User: The target is a DUF2635 domain-containing protein from Pseudomonas.

Target sequence: MTKRITVRPAAGRAVPDPDAGDLLPGAGREVPDNAYWRRRLADGDITVETPTKTAKAVNPEEPK

Starting minibinder: SYERLAKIEMKKAVKKHPKYKKIFKSHYRVFRSLLNILKSIPSPKERRIKRKRIIKLFKDYRDIMLERIPKKEKEARKSLRKMLRIDVLALLQQ

All structures and binding outcomes here are computed, not measured.

What does R53E do in the binder's third helix?

Reply: R53 forms a salt bridge with target D45 but sits near the positive target R13. The replacement is predicted to be harmless, with no gain, so R53 stays. Glutamate pairs with R13 instead, probably trading one salt bridge for another.

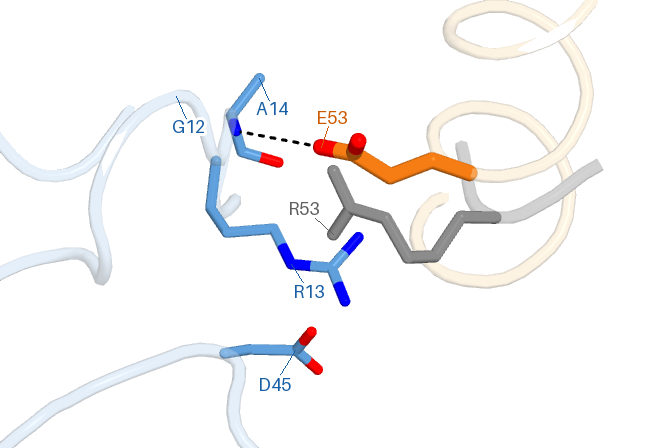
R53E beside target G12, R13, A14 and D45, with the old side chain gray, the new one orange and target residues blue. Each close-up shows one of several predicted models, with close polar atoms joined by dashes; the text follows the consensus of the predictions, so the two can differ.

User: What about K50L+R53W?

Reply: K50 hydrogen-bonds to the backbone of target G12, a helical turn from R53 and its bridge to target D45. Together the replacements are predicted to be harmful and are dropped. The variant has no reliably modelled placement, so contacts cannot assign the blame.

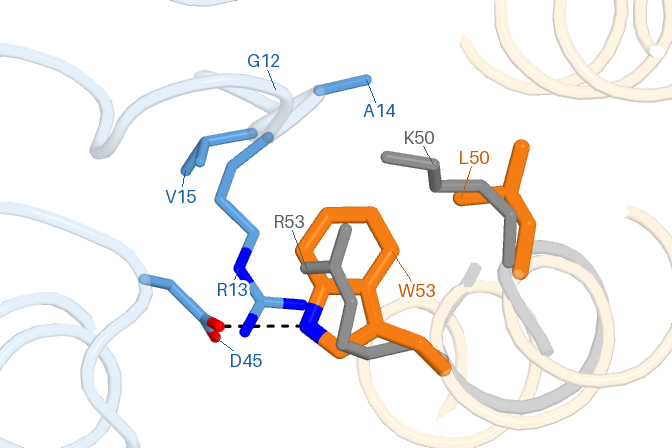
K50L+R53W with target G12, R13, A14, V15 and D45.

User: And L57F, further along that helix?

Reply: L57 rests against target P16 and R40. Phenylalanine is predicted to be harmful relative to the start. No dependable binding arrangement emerges, though a rigid ring may be too bulky here.

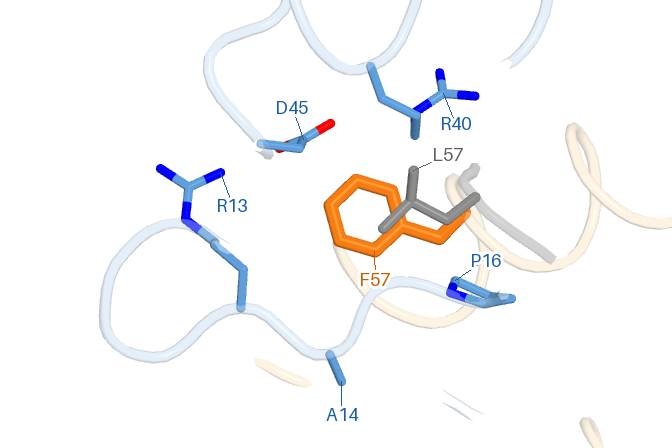
L57F with target R13, A14, P16, R40 and D45.

User: How does L57M compare?

Reply: Exchanging that same leucine, against target P16 and R40, for methionine is predicted to be harmless, leaving the start as the best design so far. Methionine keeps those contacts and reaches target V15 and D45. Its flexibility may let it fit, but the added contacts bring no advantage.

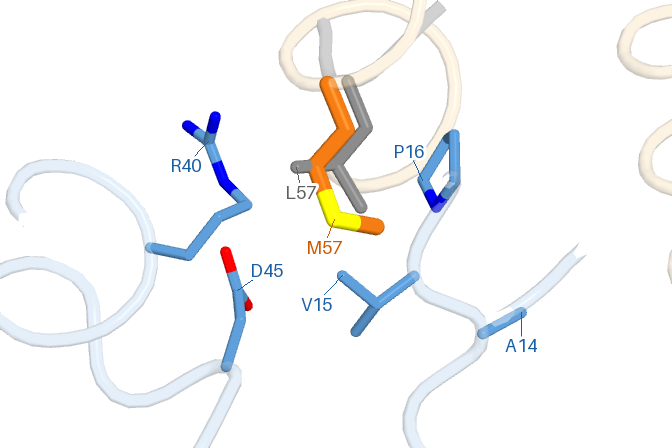
L57M with target A14, V15, P16, R40 and D45.

User: What does R53W do alone?

Reply: It removes the arginine paired with target D45 and is predicted to be harmful even without K50L. Its placement is uncertain. Since arginine and glutamate both serve, this charged patch may prefer a flexible polar side chain to a large ring.

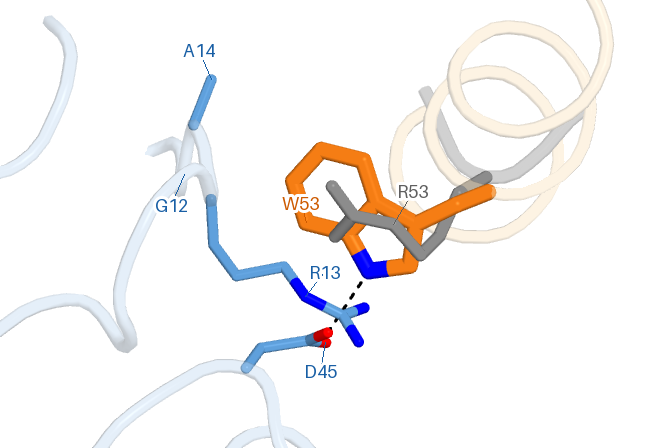
R53W with target G12, R13, A14 and D45.

User: What about Y61F, also in the third helix?

Reply: Y61 lies against target P16 and P18. Removing its hydroxyl is predicted to be helpful, making this the best design so far. Phenylalanine keeps both prolines and also touches target D17, suggesting that this loop favors a nonpolar partner.

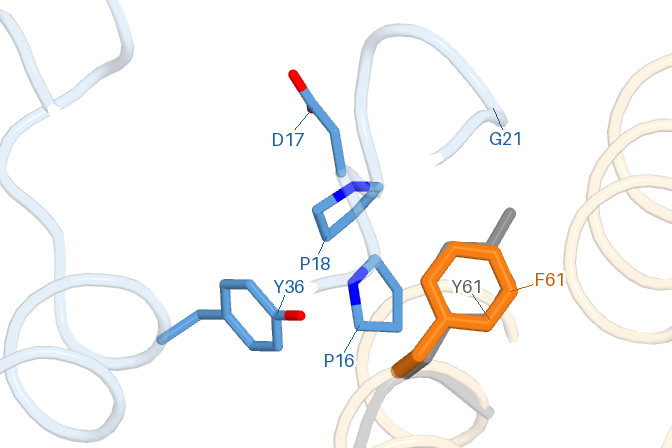
Y61F with target P16, D17, P18, G21 and Y36.

User: With F61 carried forward, what does D60W do?

Reply: D60 forms salt bridges with R39 and R40 on a target helix and touches target Y36. The replacement is predicted to be very harmful. Tryptophan touches only R39, and binder F61 loses target D17. The likely cost is leaving those arginines without their negative partner.

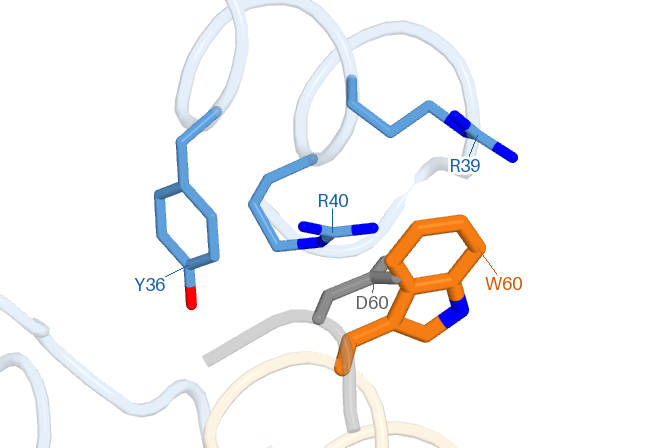
D60W with target Y36, R39 and R40.

User: And V30R, in the second helix?

Reply: V30 nestles against target P16, G21 and D22. Arginine here is predicted to be strongly harmful. It hydrogen-bonds to the backbone of target D17 and P18 but leaves P16, and packing shifts around binder D60 and F61. The new bonds probably cannot repay the loss of a compact nonpolar fit.

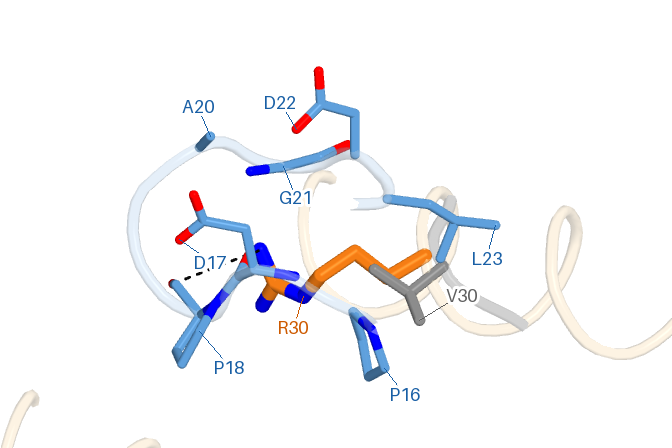
V30R with target P16, D17, P18, A20, G21, D22 and L23.

User: What happens with F61D?

Reply: F61 covers target P16, D17 and P18. This variant is predicted to be severely harmful, and it cannot be placed with confidence. Aspartate would plausibly strip nonpolar cover from the prolines while bringing negative charge near D17.

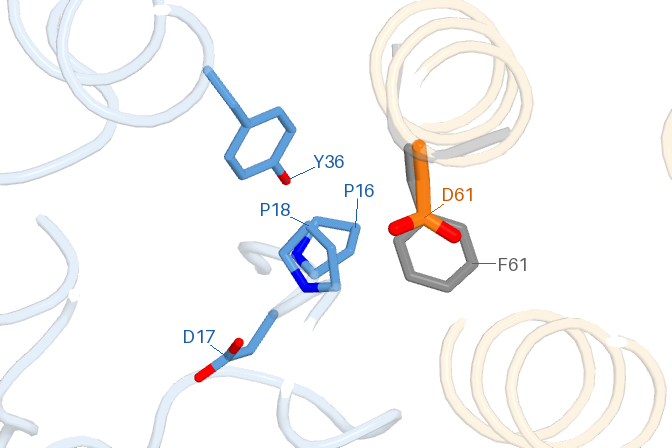
F61D laid onto the earlier design's pose, with target P16, D17, P18 and Y36.

User: How about I64L?

Reply: I64, in the third helix, touches target P18 and Y36. Leucine is predicted to be harmful, so isoleucine stays. The partners are unchanged and do not explain the result, though the position of the side chain's branch may matter.

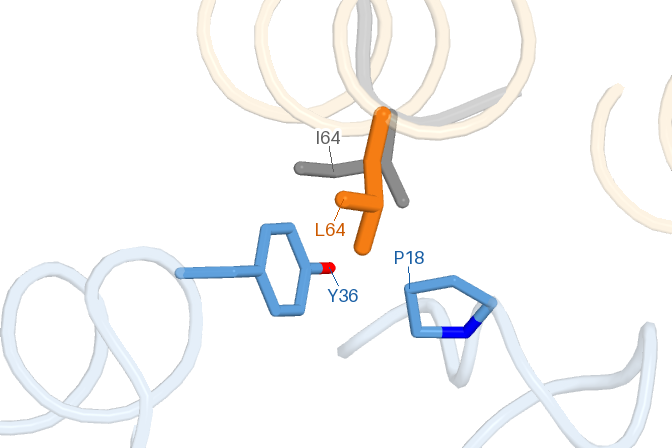
I64L with target P18 and Y36.

User: What does K50T+F61Y do?

Reply: K50 bonds to the backbone of target G12, while F61 meets target P16, D17 and P18. The pair is predicted to be harmful. Threonine makes no lasting contact, tyrosine loses D17, and binder R53 loses its bridge to target D45. Tyrosine already ranks below phenylalanine here, so the share due to K50T is unclear.

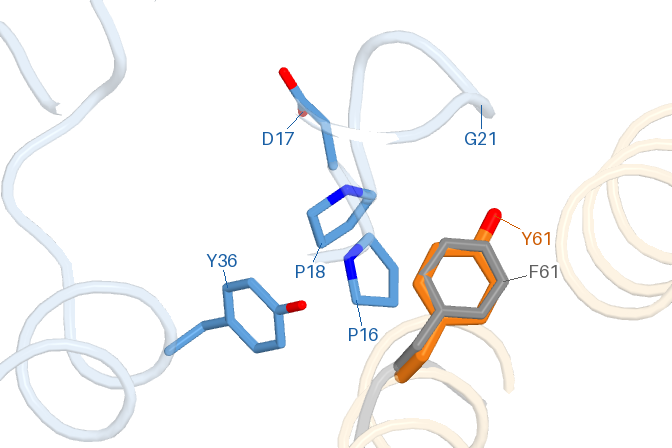
F61Y with target P16, D17, P18, G21 and Y36.

User: And L57N+F61M?

Reply: In the best design so far, L57 touches target P16, R40 and D45, and F61 covers target P16 through P18. The combination is predicted to be helpful, and both replacements carry forward. Asparagine stays against P16 and hydrogen-bonds to R40 and D45, while methionine keeps the prolines and trades target D17 for Y36. Polar bonding beside flexible nonpolar packing may suit this mixed surface, but neither replacement can be credited alone.

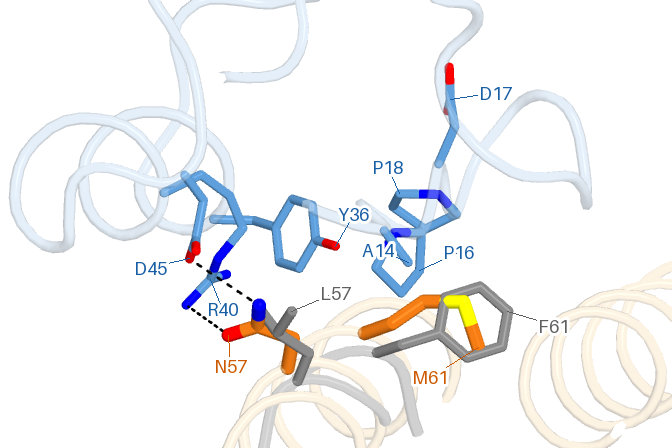
L57N+F61M with target A14, P16, D17, P18, Y36, R40 and D45.

User: On that design, what about S26H+D60W?

Reply: S26, in the second helix, grazes target G21, and D60 bridges to target R39 and R40. This pairing is predicted to be very harmful. Histidine rests on G21 and tryptophan lies against target Y36, R39 and R40, but the salt bridges vanish. Their loss is the likely cause, given the earlier outcome of D60W alone.

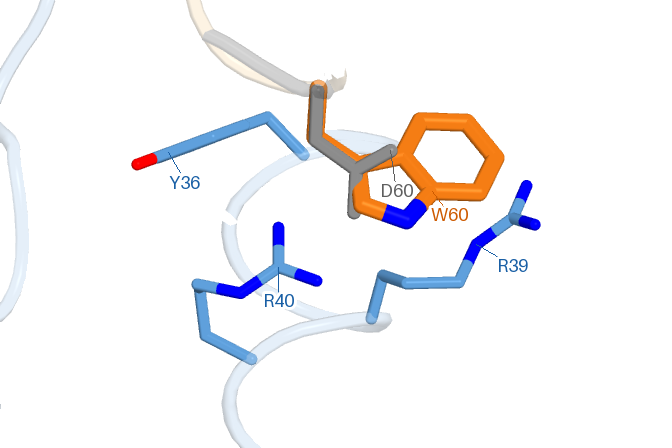
D60W with target Y36, R39 and R40.

User: What does S26Q do?

Reply: S26 only brushes target G21. Glutamine is predicted to be harmless but no better, and is not kept. It leans on G21 and hydrogen-bonds to the backbone of target D19, perhaps gaining only as much as it costs to displace water and restrain a longer side chain.

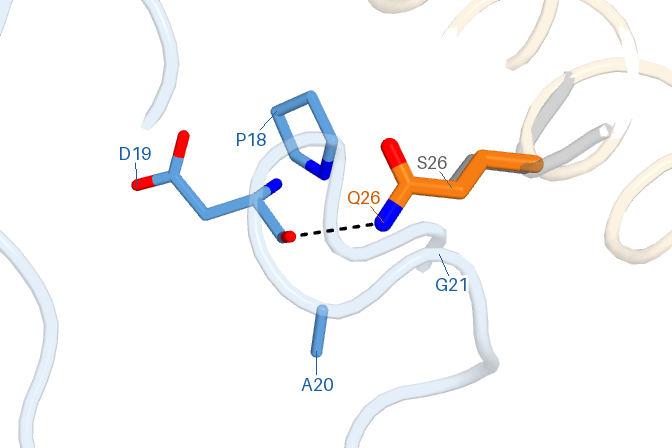
S26Q with target P18, D19, A20 and G21.

User: How does L34I fare?

Reply: L34, in the second helix, sits against target L23. The replacement is predicted to be harmful, so leucine remains. Isoleucine still meets L23, and binder I54 gains a contact with target A14, so the contacts offer no clear explanation.

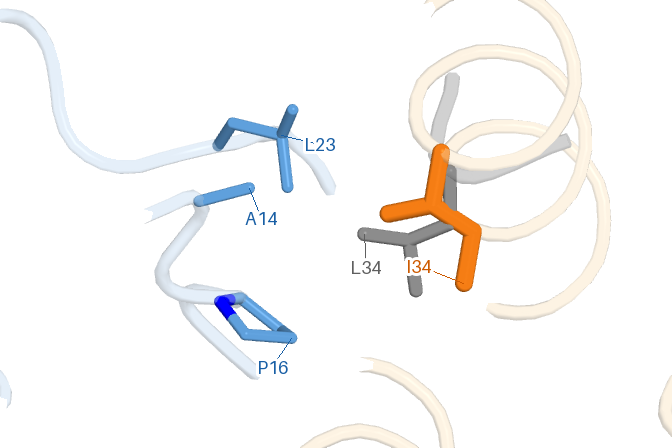
L34I with target A14, P16 and L23.

User: And I64V?

Reply: I64 contacts target P18 and Y36. Shortening it to valine is predicted to be helpful, giving a new best design so far. Valine keeps both partners, although binder R68 no longer rests against P18. Considering leucine's outcome too, a compact side chain branched near the backbone may fit best.

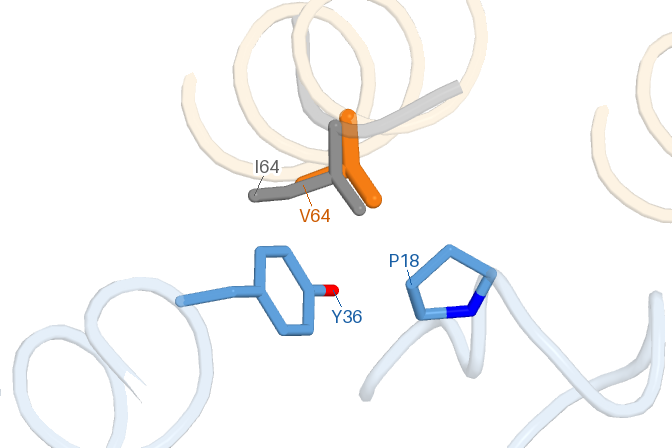
I64V with target P18 and Y36.

User: Which design is best overall?

Reply: The one carrying L57N+F61M+I64V, which ranks far above the start in predicted binding and has a confidently modelled interface.

Its sequence is: SYERLAKIEMKKAVKKHPKYKKIFKSHYRVFRSLLNILKSIPSPKERRIKRKRIIKNFKDMRDVMLERIPKKEKEARKSLRKMLRIDVLALLQQ

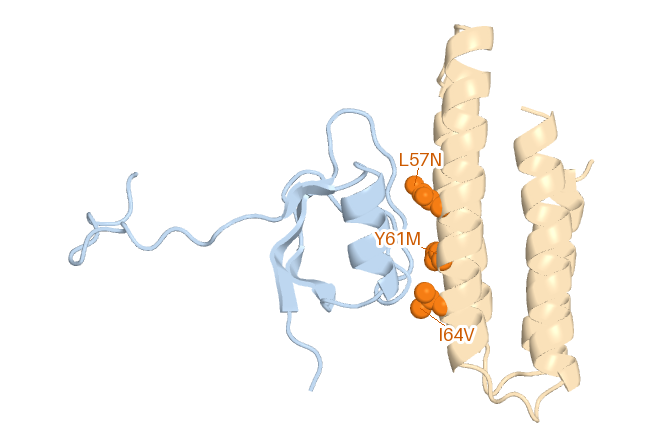
The whole final complex, with the target pale blue, the binder pale orange and side chains that differ from the start as orange spheres.

User: What does this target want from a binder?

Reply: The predictions favor nonpolar cover over target P16 and P18, bordered by polar partners for nearby charges. On the binder, that means valine at 30 and 64, and methionine at 61 together with asparagine at 57, which bonds to target D45. With leucine at 57, phenylalanine at 61 is preferred to tyrosine. Binder D60 appears central, pairing with target R39 and R40, and leucine is favored at 34 against target L23.

Binder R29 and K50 bond to the target backbone, while K56 and R68 pair with target D43 and D19, though no variant isolates their contributions. Binder positions 26 and 53 tolerate the polar alternatives tried.

The predictions disfavor large rings at binder positions 53, 57 and 60, arginine at 30 and aspartate at 61. Even modest changes of branching, as in L34I and I64L, can weaken predicted binding while keeping the same partners.